# Side-chain requirements for a nanobody against a DUF3630 family protein

A binder must cover nonpolar surface without stripping nearby polar groups of their hydrogen-bond partners. This site on a DUF3630 family protein from Hymenobacter poses that problem, because its helices and loops mix leucines and aromatic rings with glutamines and acidic side chains. Every structure and binding outcome described here is computed rather than measured.

Target sequence: MVQFFPSRWVGNQWPSIEMEPVETILFQLVLCYLADSYQFQLPPLVHTLDGCFADFELLGVEASLDLDNWSLSFACPDEAVRDQVLLTLQELPPDFFELIK

Starting nanobody sequence: ELQLVESGGGLVQAGGSLTVSCAASGRTLIAYVTGWSRQAPGKERELVAGIKIAGSTYYADSVKGRFTISRDNAKNTLYLQMNSLKPEDTAMYYCAAIFGFLFNNIGDSEDDYWGQGTQVTVSG

Co-folded model of the target and the binder:
Amino acid sequence: MVQFFPSRWVGNQWPSIEMEPVETILFQLVLCYLADSYQFQLPPLVHTLDGCFADFELLGVEASLDLDNWSLSFACPDEAVRDQVLLTLQELPPDFFELIK
Amino acid sequence: ELQLVESGGGLVQAGGSLTVSCAASGRTLIAYVTGWSRQAPGKERELVAGIKIAGSTYYADSVKGRFTISRDNAKNTLYLQMNSLKPEDTAMYYCAAIFGFLFNNIGDSEDDYWGQGTQVTVSG
Repeated sequence: MVQFFPSRWVGNQWPSIEMEPVETILFQLVLCYLADSYQFQLPPLVHTLDGCFADFELLGVEASLDLDNWSLSFACPDEAVRDQVLLTLQELPPDFFELIK
Repeated sequence: ELQLVESGGGLVQAGGSLTVSCAASGRTLIAYVTGWSRQAPGKERELVAGIKIAGSTYYADSVKGRFTISRDNAKNTLYLQMNSLKPEDTAMYYCAAIFGFLFNNIGDSEDDYWGQGTQVTVSG
């Protein structure tokens, strides 16, 4: 079951949305959905040893979507923007995620 | 497992209207970038219209203002309403879907799904 919940990144204290399951398919769906919903250009993916991340601008603030072996999360420095994005993701119907799990 | 079946093609006079449909089965279209391409005899396949993952639309310049793409998620069906048809619109129309990618990547991946096509012929 796909879940989104609010949290905070430890390193930079950015408000975050943690996501389950931690899978590449969910990263791709979320990135593409947010890019279409908030009308930003899909950023290049930055590949790392343990995963990938994408940096973009959303609602006028910088944001990141990060995937590694342990976590998949969205973060930005603005708590109100994080909360708005969380609502956007939580409104998606279960059928949107049928290829996950 | 996703299967796409087009219907609604036919013969229409110039200036007329026609709607083609694409029924999907096996999976829901809601998470797919979906669209219509067309190919006339002796010409390259042309991307005509698309709907992105959150619902924003794309149209080729040759059809803007005349064609409307829509998707009914409850019926798992993609539509193309074609108005003010011209003989140059004569082509086989194909429905396509790609998982989670931008519309401009339809046709370039092994994960792309295509229907068999439906013929639209515009006389006059």

Numbering is sequential along each chain and follows no antibody scheme. All mutations are in the binder, whose binding loops are CDR1, CDR2 and CDR3. Each variant is compared with the parent, the best design up to that point.

## 1. p.Ile30Leu/p.Gly55Glu

Ile30 in CDR1 rests against target Asp95 and Phe96, while the backbone of Gly55 in CDR2 hydrogen-bonds to target Asp36. Predicted affinity falls sharply, and the starting design remains the parent. No reliable complex emerges. Altered branching at position 30 or a new negative charge near target Asp36 could be responsible, but the pair cannot be separated.

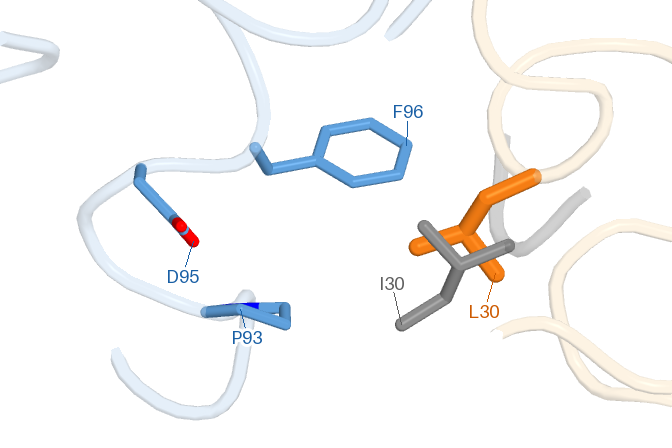
The p.Ile30Leu site, with the old side chain gray, the new one orange, and target Pro93, Asp95 and Phe96 blue. Here and below, any dashes link polar atoms that lie close in one sampled model; the discussion ignores those that don't recur across predictions.

## 2. p.Ala31Gly

Ala31 in CDR1 contacts target Phe96. With glycine, predicted binding is weaker, so the parent stands. Gly31 only grazes target Leu29 and Phe96, although binder Tyr32 gains contact with target Leu99. The alanine methyl group probably fills a small nonpolar space or steadies the loop.

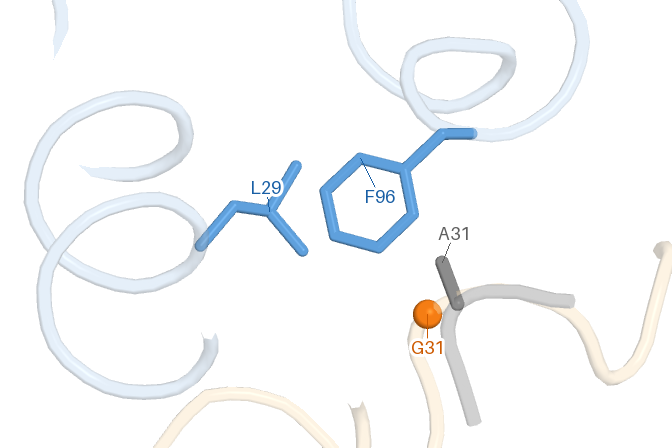
The p.Ala31Gly site with target Leu29 and Phe96.

## 3. p.Ile30Lys

Lysine replaces the CDR1 isoleucine that lies against target Asp95 and Phe96. The result is a large predicted loss, and the mutation is dropped. The binder cannot be placed with confidence. Any attraction to the aspartate seems insufficient to replace branched, nonpolar packing beside the aromatic ring.

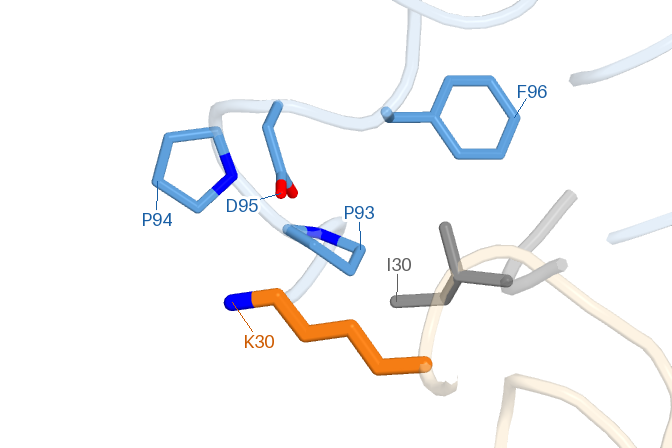
The p.Ile30Lys site with target Pro93, Pro94, Asp95 and Phe96.

## 4. p.Ile30Ser/p.Ala54Gly

Ile30 touches target Asp95 and Phe96. Ala54 in CDR2 sits against target Tyr33, Asp36 and Ser37, with its backbone hydrogen-bonded to Asp36. This variant greatly underperforms the parent in silico and is set aside. It yields no dependable binding geometry. Both mutations remove nonpolar surface from contact positions, so either or both could explain the loss.

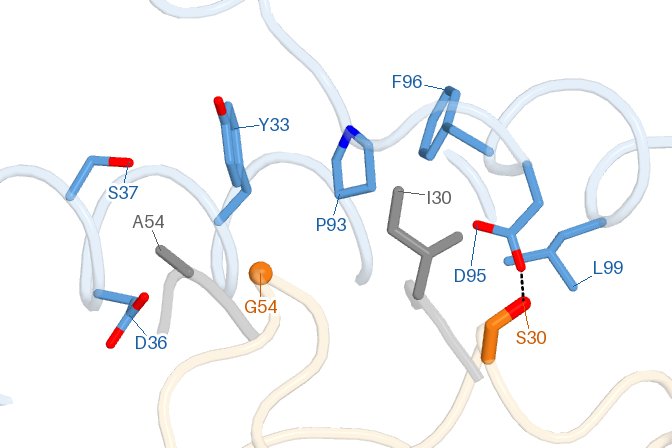
The p.Ile30Ser/p.Ala54Gly sites with target Tyr33, Asp36, Ser37, Pro93, Asp95, Phe96 and Leu99.

## 5. p.Ile53Leu

Ile53 in CDR2 meets a hydrophobic patch formed by target Cys32, Tyr33 and Phe96. Predicted affinity rises, and this variant becomes the parent. Leu53 keeps those contacts and adds a backbone hydrogen bond to target Asp36. Moving the branch point one carbon outward may let the main chain settle closer to the aspartate.

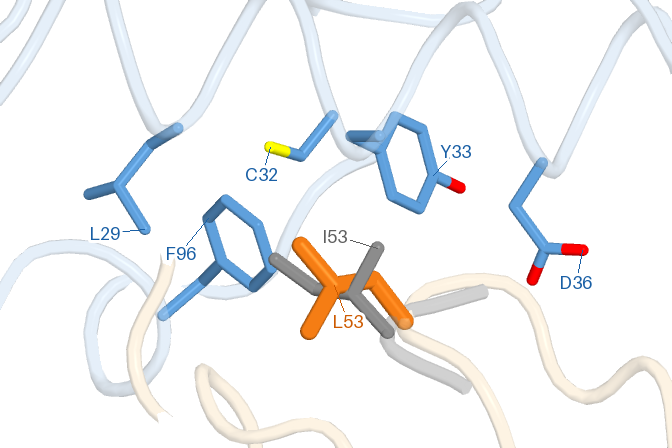
The p.Ile53Leu site with target Leu29, Cys32, Tyr33, Asp36 and Phe96.

## 6. p.Gly100Ala/p.Phe101Pro

In CDR3, Gly100 scarcely reaches target Cys32, while Phe101 lies against target Cys32 and Leu45. Together the mutations give a predicted gain, and both are carried forward. Ala100 nestles against target Gln28, Leu29 and Cys32, whereas Pro101 only brushes target Cys32 and Leu42. Added methyl packing and a stiffer loop are both plausible causes, and neither mutation can be credited alone.

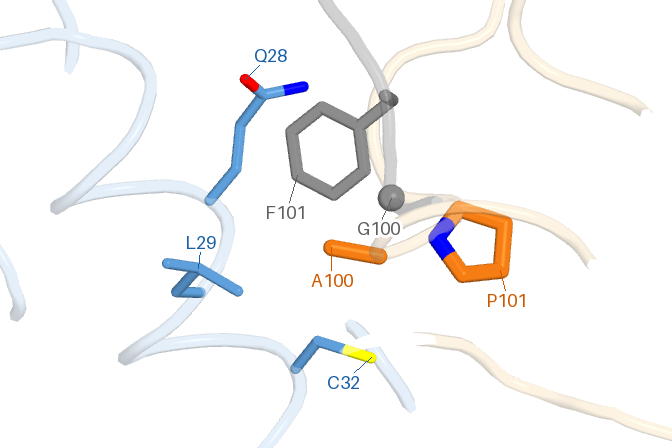
The p.Gly100Ala/p.Phe101Pro sites with target Gln28, Leu29 and Cys32, the old binder superimposed on the new pose.

## 7. p.Ala31Gly

In the current parent, Ala31 of CDR1 still touches target Phe96. Removing its methyl group weakens predicted binding, so alanine stays. Gly31 makes only marginal contact with target Leu29 and Phe96. Binder Thr28 loses its hydrogen bond and packing with target Glu98, which binder Arg27 now touches, and binder Ala100 loses contact with target Cys32. Alanine may therefore help seat the wider interface.

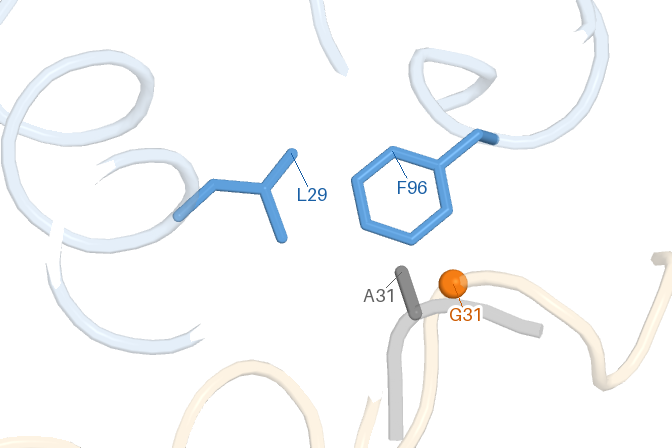
The p.Ala31Gly mutation beside target Leu29 and Phe96.

## 8. p.Pro101Val

Pro101 in CDR3 lightly touches target Cys32 and Leu42. Valine underperforms it in silico, and proline is retained. Val101 has no persistent target contact, while binder Leu53 and Ala100 lose their packing against target Phe96 and Cys32, respectively. This suggests that the proline ring, which restricts backbone rotation, helps position other residues.

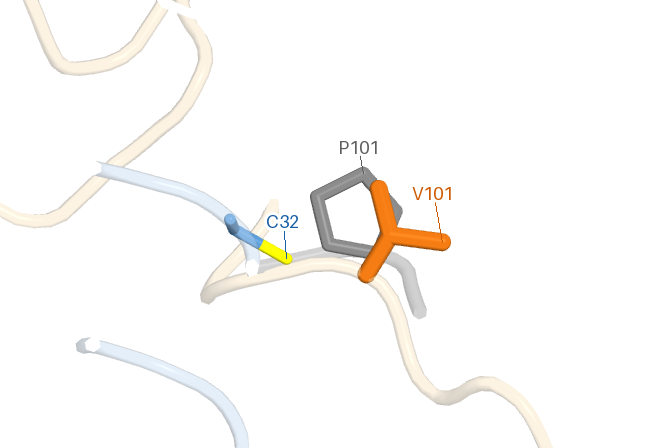
The p.Pro101Val site with target Cys32.

## 9. p.Ala31Gly/p.Phe103Arg

Ala31 in CDR1 contacts target Phe96, and Phe103 in CDR3 contacts target Leu45. Predicted affinity falls, leaving the parent unchanged. Gly31 skims target Leu29 and Phe96, Arg103 hardly reaches target Leu45, and binder Thr28 again loses its hold on target Glu98. Because p.Ala31Gly alone produces a loss, the effect of arginine remains unresolved.

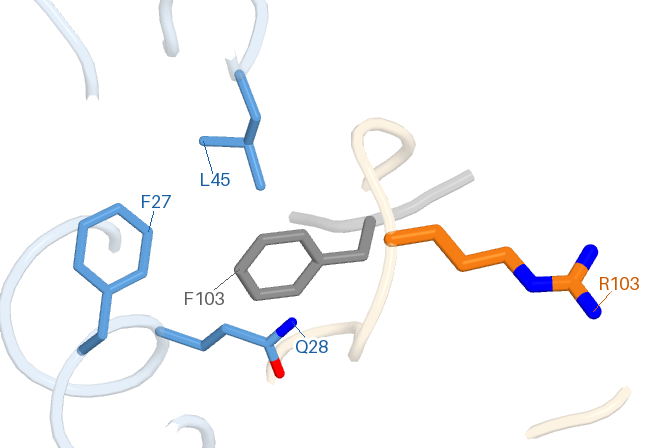
The p.Phe103Arg site with target Phe27, Gln28 and Leu45.

## 10. p.Lys52Asn

Lys52 in CDR2 lies against target Asp36. Predicted binding is far weaker with asparagine, and lysine is kept. The modelled complex is too uncertain for contacts to be assigned. A shorter, neutral side chain presumably sacrifices both reach and electrostatic attraction to the aspartate.

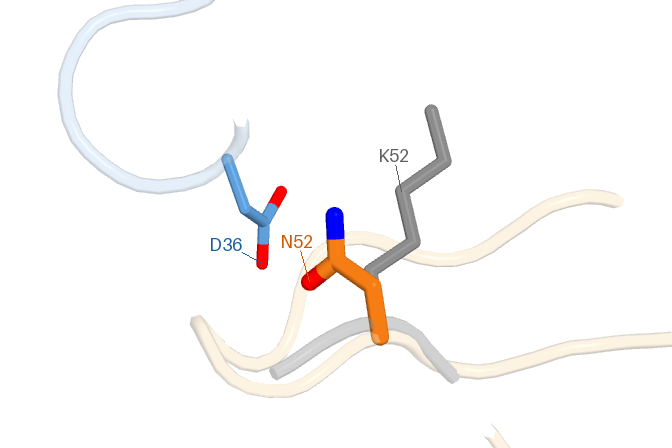
The p.Lys52Asn site with target Asp36, the variant superimposed on the earlier design's pose.

## 11. p.Ser56Ala/p.Asn105Val

Ser56 in CDR2 hydrogen-bonds to target Asp36 and Gln39, while Asn105 in CDR3 has no lasting target contact. Predicted affinity is essentially unchanged, and neither mutation is adopted. Ala56 only grazes the serine's partners, and Val105 remains unengaged. The serine's bonds may offer little advantage over bonds to water, although compensation between the mutations is possible.

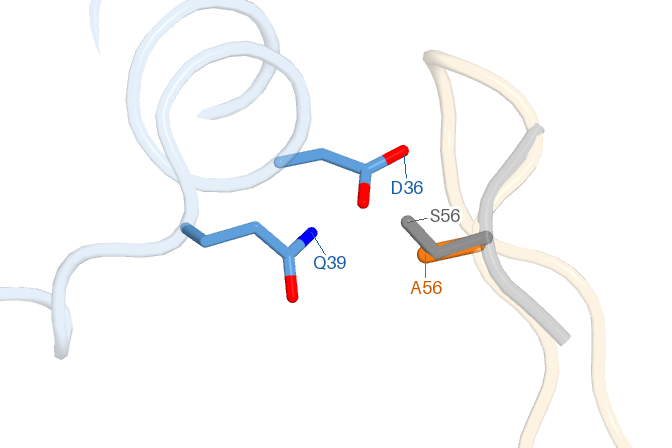
The p.Ser56Ala site with target Asp36 and Gln39.

## 12. p.Asp111Phe

Asp111 in CDR3 makes no sustained contact with the target. Phenylalanine brings a large predicted gain, and the variant becomes the parent. Phe111 has no sustained contact either, but binder Asn104 now rests against target Leu42 and hydrogen-bonds to its backbone. Exchanging a charge for an aromatic ring may favor a different CDR3 conformation, though the contacts do not establish how.

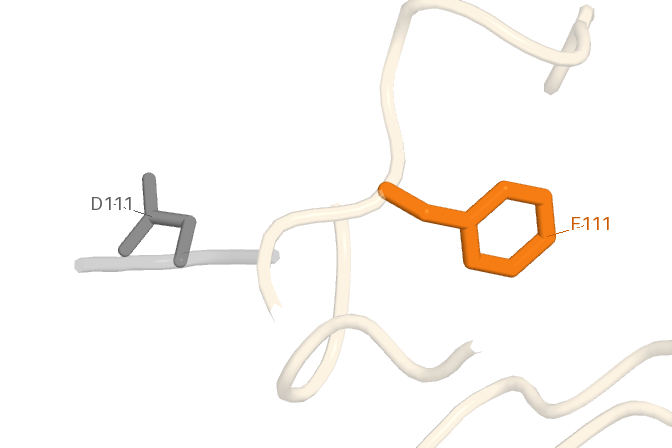
The p.Asp111Phe site, with the old binder superimposed on the new pose and no target residue near enough to draw.

## 13. p.Gly55Arg

Gly55 in CDR2 hydrogen-bonds through its backbone to target Asp36. Arginine performs about equally in silico, so the parent keeps glycine. The backbone bond survives, while binder Ser56 loses its bond to target Gln39. A main-chain interaction can apparently accommodate a large side chain here, with no evident reward for positive charge.

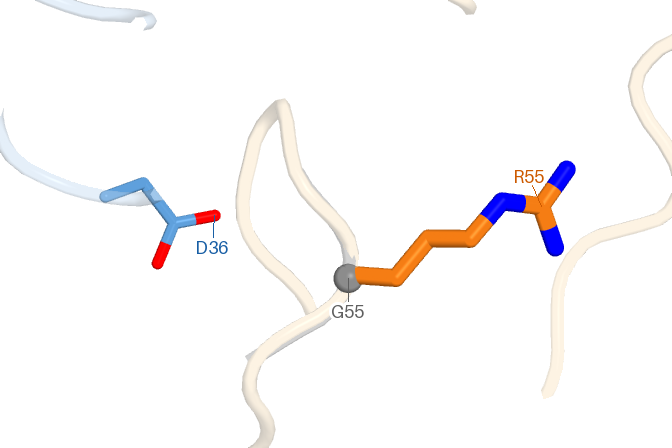
The p.Gly55Arg site with target Asp36.

## 14. p.Leu102Glu

Leu102 in CDR3, which touches target Leu42 in the starting design, lies against target Gln28, Leu31 and Cys32 in the parent. Predicted affinity falls steeply, and leucine stays. Glu102 finds no stable target contact. Binder Phe99 and Ala100 lose their interactions with target Gln28, while binder Pro101 moves against target Gln28 and Leu29. The cost of burying a carboxylate on this largely nonpolar surface probably displaces the loop.

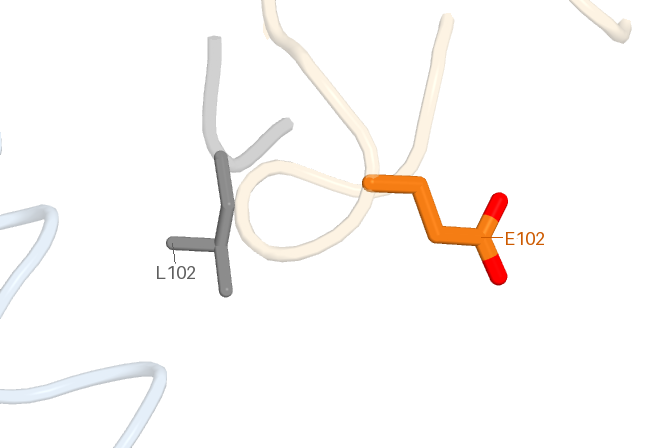
The p.Leu102Glu site, with the old binder superimposed on the new pose and no target residue near enough to draw.

## 15. p.Phe99Val

Phe99 in CDR3 spans target Ile25, Gln28, Leu29 and Leu99. Valine gives a predicted loss and is not retained. Val99 reaches only target Leu99. Binder Ala100 also loses its backbone hydrogen bond to target Gln28, and binder Leu102 its contact with target Cys32. Although nonpolar, valine appears too small to bridge this patch.

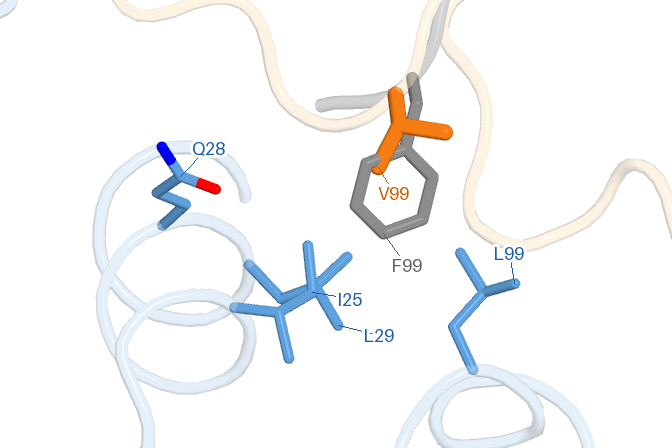
The p.Phe99Val site with target Ile25, Gln28, Leu29 and Leu99.

## 16. p.Ser56Asn

Ser56 in CDR2 forms hydrogen bonds with target Asp36 and Gln39. Predicted binding holds about level, and serine remains. Asn56 lies against target Asp36 and hydrogen-bonds to its side chain and backbone, but the bond to target Gln39 is gone. The exact bonding pattern here seems to matter little.

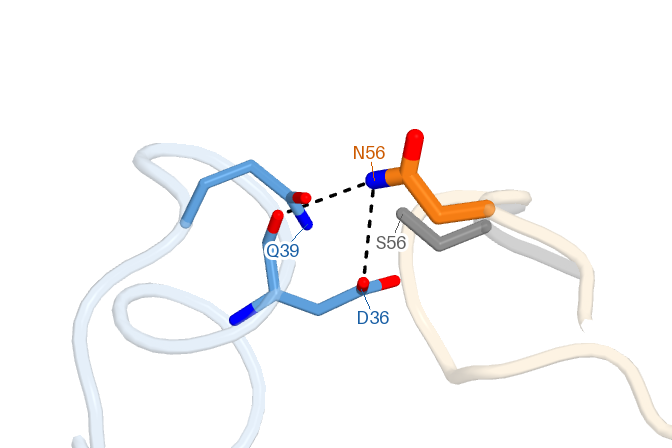
The p.Ser56Asn site with target Asp36 and Gln39.

## What the predictions favor

The best design is variant 12, which carries p.Ile53Leu/p.Gly100Ala/p.Phe101Pro/p.Asp111Phe. Its predicted binding is far stronger than that of the starting design, and its interface is modelled with confidence.

Its sequence: ELQLVESGGGLVQAGGSLTVSCAASGRTLIAYVTGWSRQAPGKERELVAGIKLAGSTYYADSVKGRFTISRDNAKNTLYLQMNSLKPEDTAMYYCAAIFAPLFNNIGDSEFDYWGQGTQVTVSG

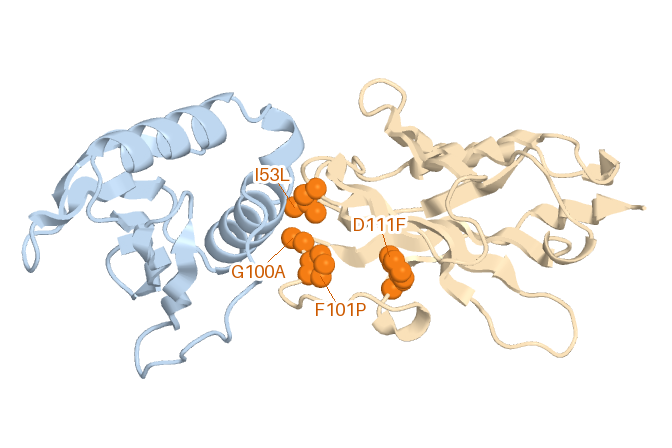
The final complex, with the target pale blue, the binder pale orange and the side chains that differ from the start as orange spheres.

The predictions favor closely fitted nonpolar side chains around target Phe96: isoleucine at binder position 30, alanine at 31 and leucine at 53. Around target Asp36, they favor binder Lys52 and a CDR2 backbone placed to hydrogen-bond through positions 53 to 55. The side chains at 55 and 56 appear more permissive, accepting arginine and asparagine, respectively.

Along the target helix from Ile25 to Cys32, the preferred CDR3 offers a broad aromatic ring at 99 and leucine at 102, with alanine and proline between them. Phenylalanine is strongly preferred to aspartate at binder position 111, apparently through an indirect effect that brings binder Asn104 onto target Leu42.

The changes to avoid, as predicted, are charges at the binder's nonpolar contacts (lysine at 30, glutamate at 102), smaller side chains at 31 and 99, asparagine at 52, and valine in place of the loop-constraining proline at 101.